# Side-chain swaps in a minibinder against a Eubacteriales glutaredoxin

The binder covers a surface of a Eubacteriales glutaredoxin made up of a helix with exposed hydrophobic and acidic side chains, the histidine-bearing loop before it, and a nearby segment with two consecutive prolines. All structures and binding effects described here are computed predictions, not measurements.

Target sequence: MKPLHLEVIYAGDHNLSCFYMAEVVEAVAPLFKNSLTWDRVYILKKDGARRFYELSVGLYGEEGVRKKQQYAPIPSIFADGRLLFDQIPPVEELTEAIAGILKTGGE

Starting minibinder, 72 residues: SEEFLEIPEFRRAYLKFLRAFRQFVRESAKISAEEFREFLRLFDEAVAAEYDYEAYLRAVKKLYRYLERVLQ

Modelled complex:
């Protein structure tokens, strides 16, 4: 059984909104043990910048990103490559969203 | 901005704040609605100031002192 993977779009620890969103995920993640993994997508690092671009293309298409400079919100939470939250959720709301996804077998 | 973390005074204040903030998030169930609303006001002030060093340092210190009081 493949765990759900969360990705937090992350500028760095210096950005309070990014730090806050990641701390909410960190507080919630232990509730799901092996059913959930997560990571920060550090957009100022080479691999993170590439992933940020890929996720942004998933939201807006190649044209949206290249021509209109439409990117994934910073910060945001993606679940298995799909946008889950574009604003910092309360701990309870994130917990319910993850539980809902896991109950339906990952989608 | 990330550059501010290279300044020792800011780095010390900010890391202290981050530890308190982590605890605040973990203990959020114990926070009253009034306390949370004041936190949001101070948090928004800090976010609005994050590209102005003097304002950001001041906002981070203010937020840290507030979190200390709430977490007592």
């Amino acid at each position: 059984m493949k765990p759900l993977h969360l990705e937090v779009i992350y500028a760095g620890d210096h950005n309070l909104s990014c730090f806050y969103m990641a701390e909410v995920v960190e507080a919630v993640a232990p509730l799901f043990k092996n059913s959930l993994t997560w990571d920060r997508v550090y957009i100022l690092k080479k691999d993170g910048a590439r992933r940020f671009y890929e996720l942004s293309v998933g939201l807006y298409g190649e044209e949206g990103v290249r021509k209109k400079q439409q990117y994934a919100p910073i910060p945001s939470i993606f679940a298995d490559g799909r946008l889950l939250f574009d604003q910092i959720p309360p701990v309870e709301e994130l917990t319910e969203a993850i539980a809902g996804i896991l109950k339906t077998g990952g989608e | 901005s990330e550059e501010f973390l290279e300044i020792p005074e800011f780095r010390r204040a900010y890391l202290k704040f981050l530890r308190a903030f982590r605890q605040f998030v973990r203990e959020s169930a114990k926070i009253s609605a009034e306390e949370f609303r004041e936190f949001l006001r101070l948090f928004d002030e800090a976010v609005a100031a994050e590209y102005d060093y003097e304002a950001y340092l001041r906002a981070v210190k203010k937020l840290y002192r507030y979190l200390e009081r709430v977490l007592q």

Each design makes one or two swaps in the binder and is compared with the running best, initially the starting sequence.

## Val25→Asn

Val25 lies in binder helix 2, and its contacts are unknown because the starting design cannot be placed reliably on the target. With Val25→Asn, the binder is predicted to bind less tightly, and valine stays. The placement remains uncertain, so no contact explains the loss.

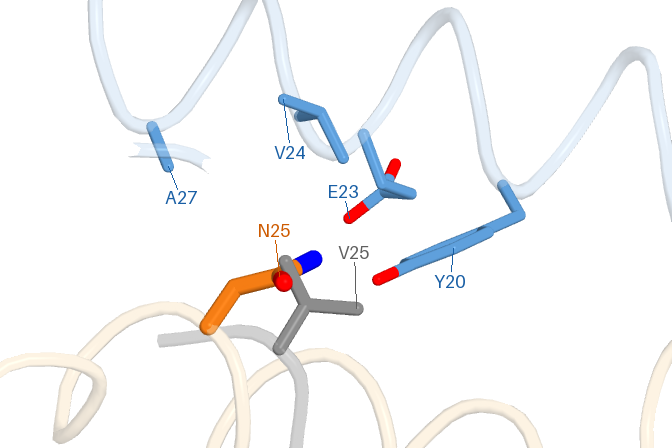
Val25→Asn near target Tyr20, Glu23, Val24 and Ala27, with the old side chain gray, the new one orange and target residues blue. These views use one predicted model apiece and draw its polar contacts as dashes; some don't hold up in repeat predictions, and the text doesn't count them.

## Phe21→Pro

Phe21, also in binder helix 2, likewise has no assignable partners. Variant Phe21→Pro behaves as a compromised binder in the prediction and is set aside. It too lacks a dependable binding mode, though proline, having no backbone NH, may well disrupt the helix.

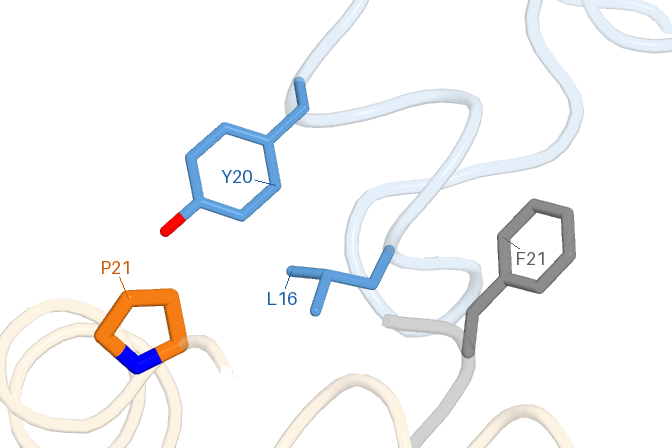
Phe21→Pro near target Leu16 and Tyr20, with the old binder superposed on the new pose.

## Phe17→Leu

Binder Phe17 sits one turn earlier in helix 2, again with undefined contacts. Predicted binding of the Phe17→Leu variant is greatly improved, and it becomes the running best. The binder now takes a defined position, with Leu17 against target Leu16. A plausible reading is that the phenyl ring is too bulky to let the two surfaces meet.

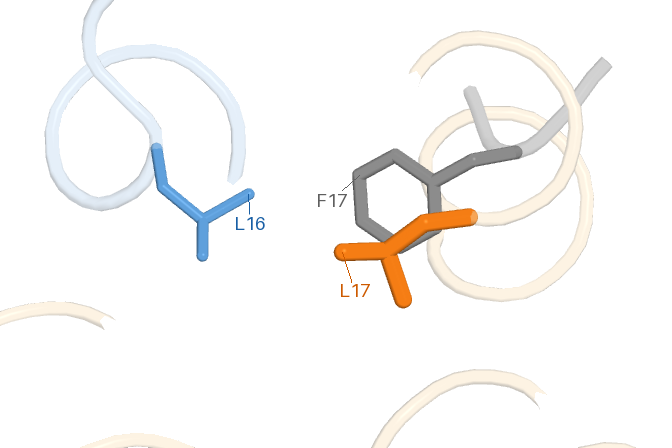
Phe17→Leu beside target Leu16.

## Leu40→Arg

Leu40, in binder helix 3, makes no consistent contact with the target. Leu40→Arg makes predicted binding stronger and is carried forward. Arg40 only grazes target Ile88, which explains little by itself. A long, polar side chain may suit this edge of the site because it can reach the target loop while staying partly solvated.

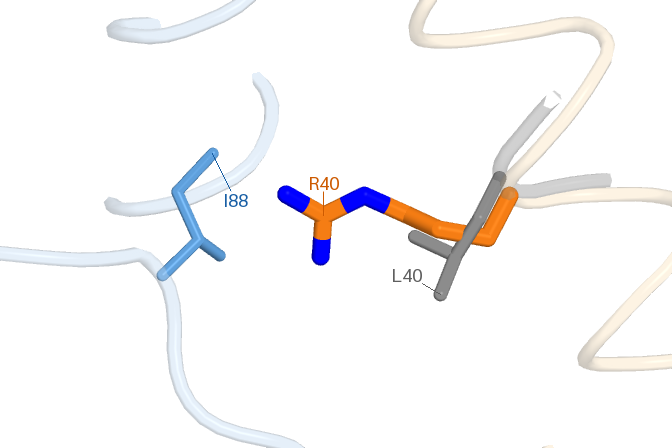
Leu40→Arg beside target Ile88.

## Leu5→Arg

Leu5, in binder helix 1, rests against target His14. With Leu5→Arg, the binder is predicted to bind far less tightly, and leucine is retained. Arg5 keeps only a marginal contact with the histidine, suggesting that a compact nonpolar group supports the imidazole ring better than a flexible, charged one.

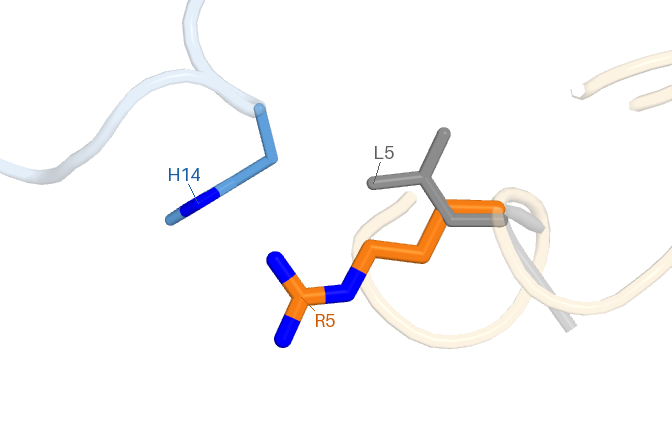
Leu5→Arg beside target His14.

## Val25→Trp

In the running best, binder Val25 nestles among Tyr20, Glu23 and Val24 of the target helix. Variant Val25→Trp is modelled as a severely compromised binder and is dropped. Trp25 touches target Tyr20, Val24 and Val91 but not Glu23, and binder Phe43 loses its contact with target Ile88. The indole is probably too large for this spot and disturbs the neighboring packing.

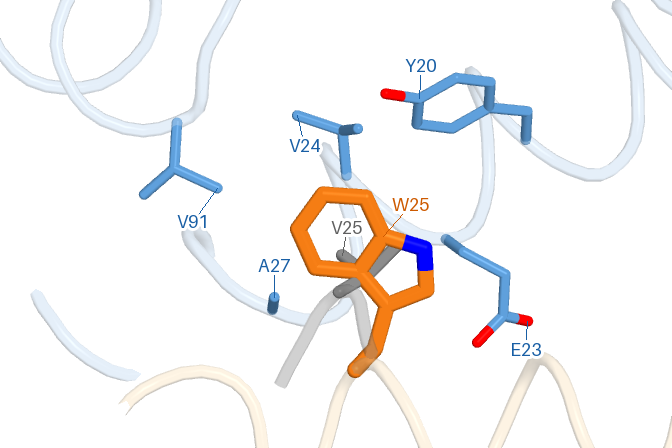
Val25→Trp with target Tyr20, Glu23, Val24, Ala27 and Val91.

## Val25→Arg

This design puts arginine in place of the same valine, which meets target Tyr20, Glu23 and Val24. Computed binding is strongly impaired, and valine again stays. The binder no longer has a reliable placement, so new contacts cannot be read. Burying a long, charged group here probably costs more than any pairing with target Glu23 could repay.

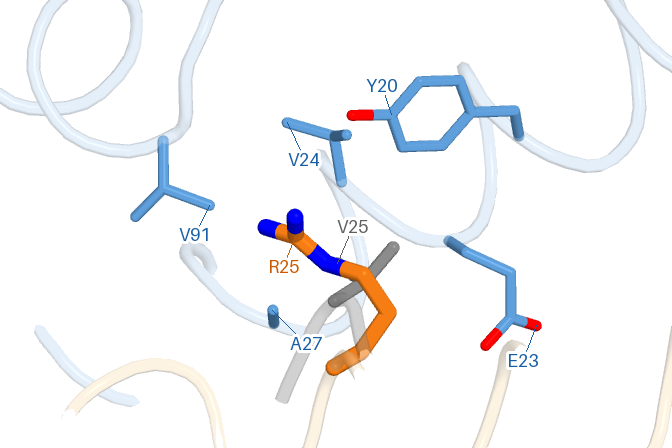
Val25→Arg with target Tyr20, Glu23, Val24, Ala27 and Val91.

## Phe21→Met and Phe36→Tyr

Binder Phe21 lies against target Tyr20, which Phe36, in binder helix 3, only brushes. Together, Phe21→Met and Phe36→Tyr make predicted binding much stronger, and both enter the running best.

Met21 spans target Leu16, Phe19 and Tyr20, while Tyr36 rests on target Pro90. Elsewhere, binder Tyr14 and Arg40 gain hydrogen bonds to the backbone of target Leu16 and Ile88, respectively, and binder Ser28 meets target Val91. Flexible methionine may follow the hydrophobic surface better than a rigid ring, and tyrosine often stacks well on proline. Neither swap is tested alone, so the gain belongs to the pair.

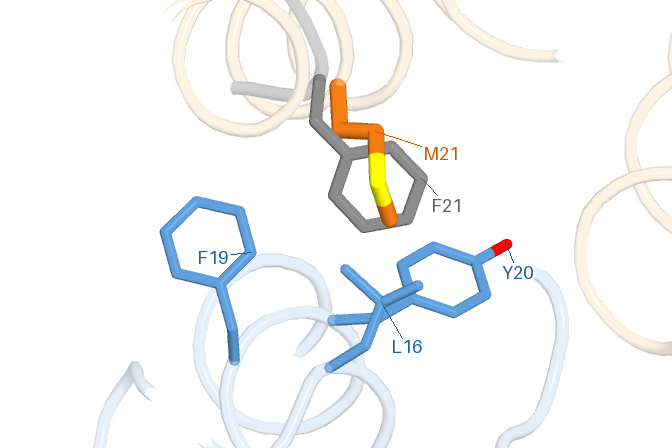
Phe21→Met with target Leu16, Phe19 and Tyr20.

## Tyr14→Ile

Tyr14, in binder helix 2, hydrogen-bonds to the backbone of target Asp13, His14 and Leu16 and lies against the latter two residues. With Tyr14→Ile, the binder is expected to bind less tightly, so tyrosine is kept. Ile14 scarcely reaches target Leu16, and binder Leu5 parts from target His14. The likely cause is that isoleucine has neither the reach nor the hydroxyl to hold this loop.

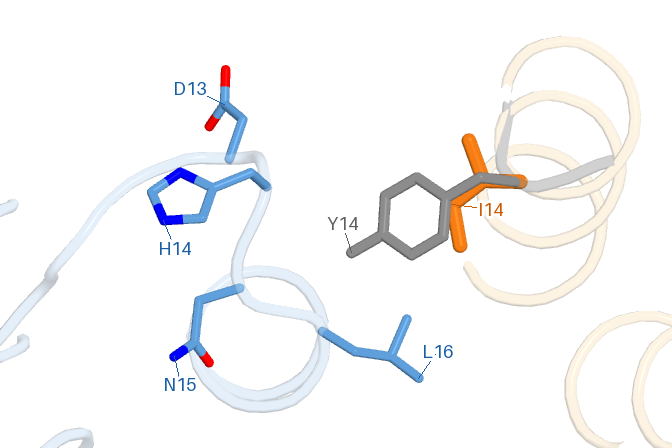
Tyr14→Ile with target Asp13, His14, Asn15 and Leu16.

## Arg22→Trp and Ala46→Leu

Arg22, in binder helix 2, lies along target Glu23 and forms a salt bridge with it, while Ala46, in helix 3, lightly touches target Leu16. The double variant behaves as a heavily compromised binder in the prediction and is discarded. The binder shifts on the target, leaving Trp22 on target Pro90 and Leu46 without a lasting partner. Loss of the charge pair, added bulk at either position, or both could be responsible.

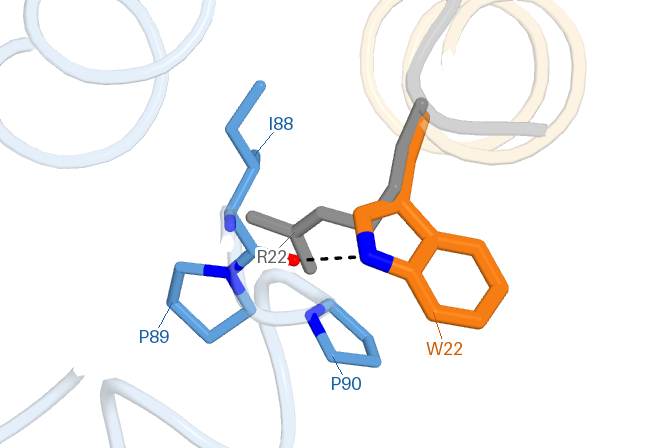
Arg22→Trp with target Ile88, Pro89 and Pro90, the old binder superposed on the new pose.

## Glu2→Phe and Val25→Ile

Glu2, in binder helix 1, contacts target His14, and binder Val25 sits among target Tyr20, Glu23 and Val24. Predicted binding with both swaps is essentially unchanged, and the running best stands.

Phe2 touches target His14 and Leu44, and Ile25 keeps the partners of valine. Binder Arg22 also meets target Phe19, binder Arg26 forms a salt bridge with target Glu26, and binder Tyr36 hydrogen-bonds to target Tyr20, all without net benefit. Isoleucine probably fits because, like valine, it is aliphatic and β-branched, although the two swaps could offset each other.

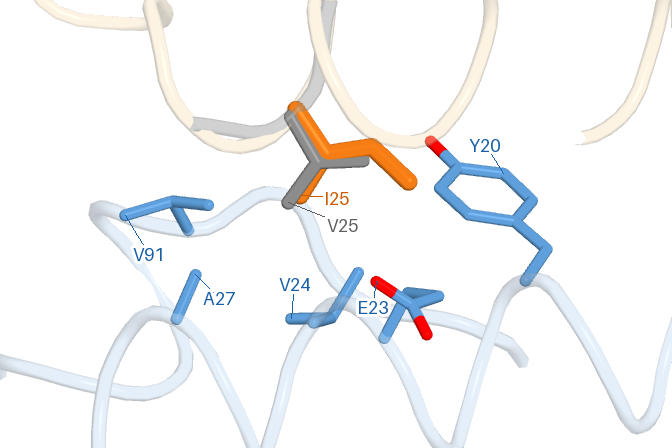
Val25→Ile with target Tyr20, Glu23, Val24, Ala27 and Val91.

## Tyr51→Asp

Tyr51 occupies a binder loop and has no persistent target contact. Tyr51→Asp makes no appreciable difference to modelled binding and is not adopted. Asp51 also stays clear of the target, which presumably explains why such a different side chain is tolerated.

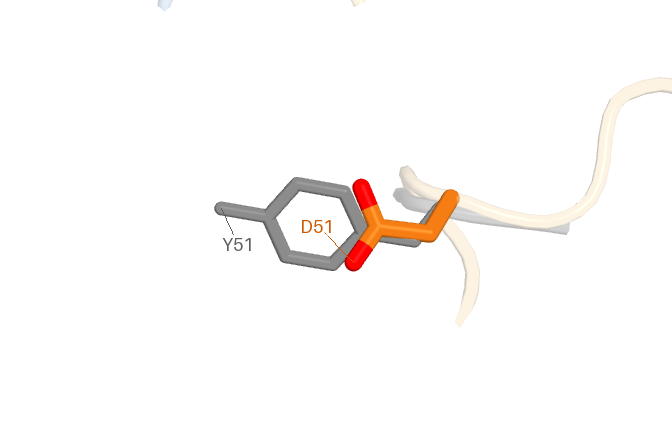
Tyr51→Asp, with no target residue near enough to be drawn.

## Phe43→Tyr

Phe43, in binder helix 3, packs against target Leu16, Ser17, Tyr20 and Ile88. With Phe43→Tyr, the binder is predicted to bind about as tightly, and phenylalanine stays. Tyr43 keeps the first three partners and hydrogen-bonds to target Ser17, but loses Ile88. Binder Tyr36 gains a hydrogen bond to target Tyr20, while binder Met21 loses target Phe19. The polar gains may simply balance the lost packing.

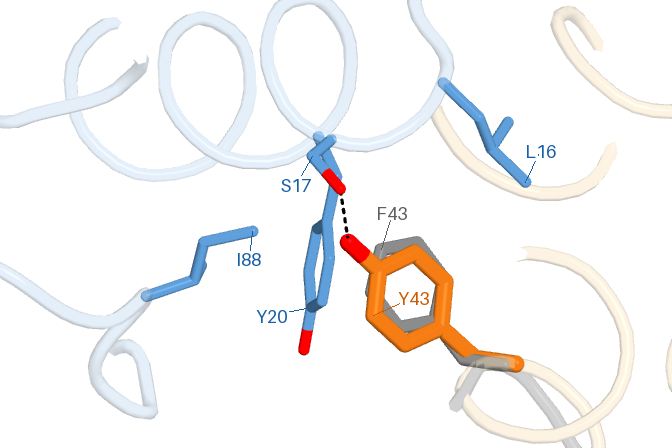
Phe43→Tyr with target Leu16, Ser17, Tyr20 and Ile88.

## Met21→Val

Binder Met21 covers target Leu16, Phe19 and Tyr20. Variant Met21→Val is modelled as roughly equivalent to the running best and does not replace it. Val21 retains the two aromatic partners but not Leu16, and binder Arg40 now touches target Tyr20. A smaller hydrophobic residue therefore seems sufficient here.

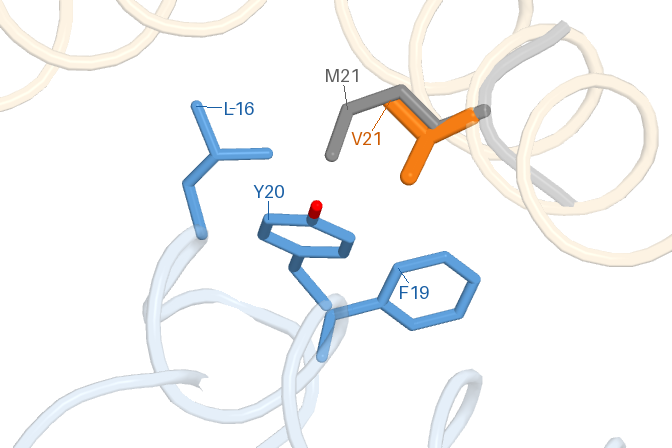
Met21→Val with target Leu16, Phe19 and Tyr20.

## Tyr56→Phe

Tyr56, in binder helix 4, makes a glancing contact with target Leu16. Computed binding of the Tyr56→Phe variant is about the same, and the swap is not kept. Phe56 touches that leucine just as lightly, so the hydroxyl appears to contribute little.

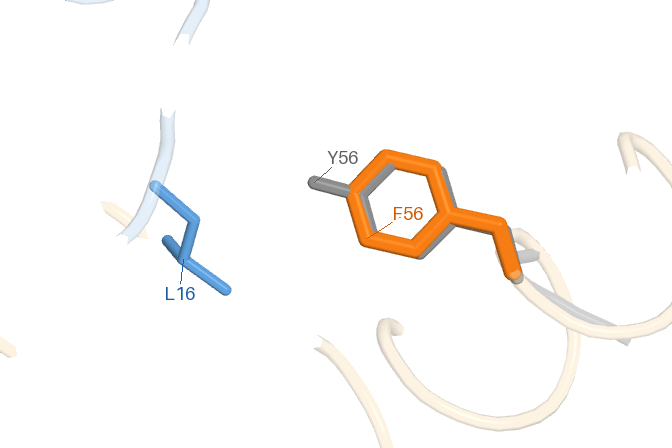
Tyr56→Phe beside target Leu16.

## Leu17→Asn

Binder Leu17 rests on target Leu16. Leu17→Asn leaves predicted binding much as it is, and leucine remains. Asn17 hardly reaches that partner, while binder Arg22 gains contact with target Phe19. Since a small polar residue also serves, the earlier benefit of Phe17→Leu probably owes more to removing the ring than to packing by leucine.

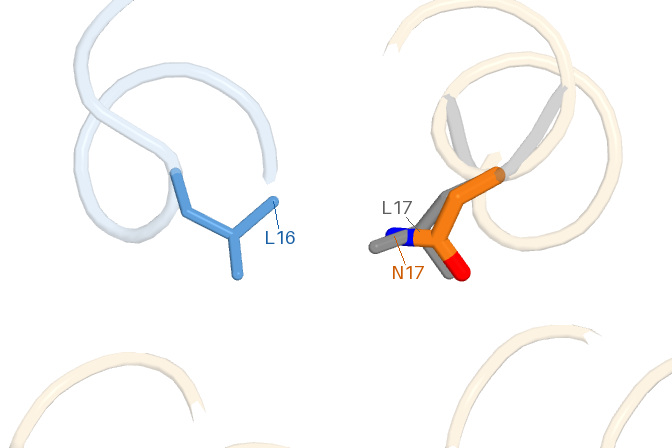
Leu17→Asn beside target Leu16.

## Phe39→Tyr

Phe39, in binder helix 3, lies against target Tyr20. With Phe39→Tyr, the binder is expected to hold the target about as tightly, and the running best is retained. Tyr39 preserves the contact, and binder Tyr36 adds a hydrogen bond to the same target tyrosine. The ring common to both residues likely does the work at position 39.

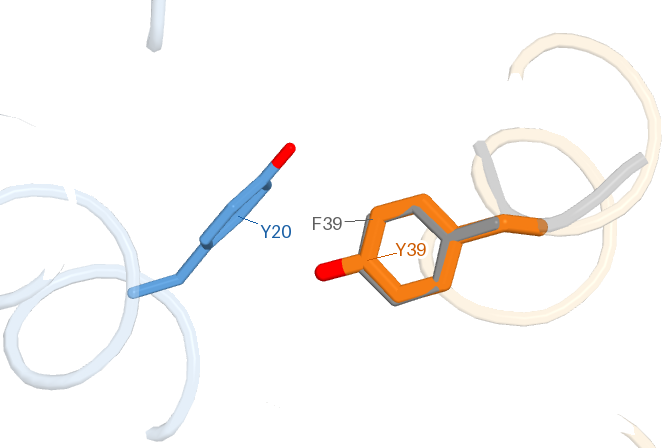
Phe39→Tyr beside target Tyr20.

## Glu6→Lys

Glu6, in binder helix 1, has no regular partner on the target. Variant Glu6→Lys is predicted to bind on a par with the running best and is not carried forward. Lys6 finds no partner either, so the reversed charge is probably too far from the interface to matter.

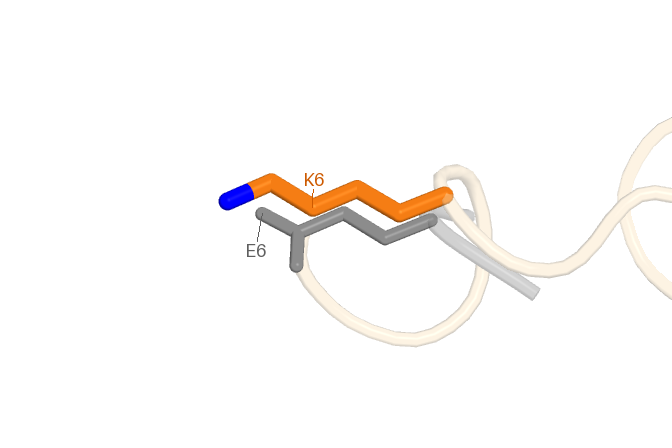
Glu6→Lys, with no target residue close enough to be shown.

## Glu2→Tyr

Binder Glu2 lies against target His14. Modelled binding of the Glu2→Tyr variant is effectively unchanged, and glutamate stays. Tyr2 makes the same contact, suggesting, in line with the Phe2 design, that an aromatic ring adds little here.

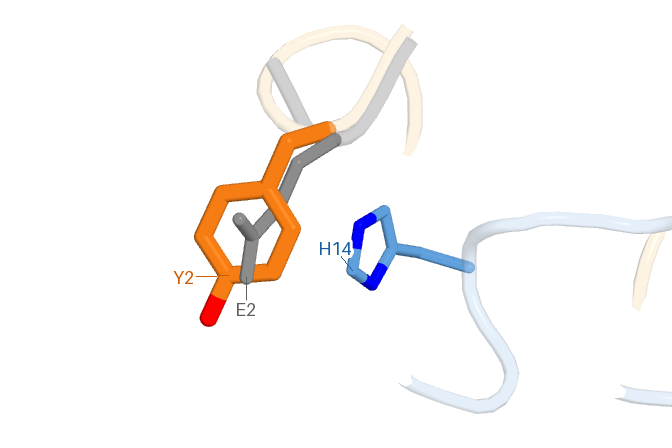
Glu2→Tyr beside target His14.

## The best design and what the target favors

The best design overall carries Phe17→Leu, Phe21→Met, Phe36→Tyr and Leu40→Arg. It has a confidently modelled interface and is predicted to bind far better than the starting sequence.

Final sequence: SEEFLEIPEFRRAYLKLLRAMRQFVRESAKISAEEYREFRRLFDEAVAAEYDYEAYLRAVKKLYRYLERVLQ

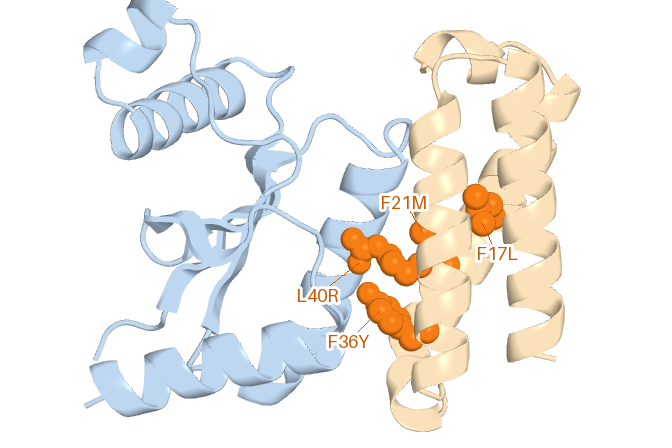
The final complex, with the target pale blue, the binder pale orange and side chains that differ from the start as orange spheres.

The predictions favor a closely fitted hydrophobic face, built from binder helices 2 and 3, over target Leu16, Phe19, Tyr20 and Val24. On helix 2 this means side chains of modest size: leucine or even asparagine at 17, methionine or valine at 21, and valine or probably isoleucine at 25. Binder Leu18, which is never varied, adds contact with target Phe19. Helix 3 supplies the rings, with phenylalanine or tyrosine at 39 and 43 against target Tyr20, and Tyr36, favored jointly with Met21, on target Pro90.

Around this core, the predictions favor binder Leu5 against target His14, and binder Tyr14 and Arg40 hydrogen-bonded to the backbone of the two target loops. The salt bridge from binder Arg22 to target Glu23 also seems worth keeping, although its contribution is not isolated. Binder positions 2, 6, 51 and 56 tolerate the swaps tried.

In the binder, the predictions disfavor phenylalanine at 17, proline at 21, bulky, charged or polar residues at 25, arginine at 5, isoleucine at 14, and Trp22 combined with Leu46. Extra contacts alone do not reliably improve predicted binding, and a good fit against the target helix appears to matter more.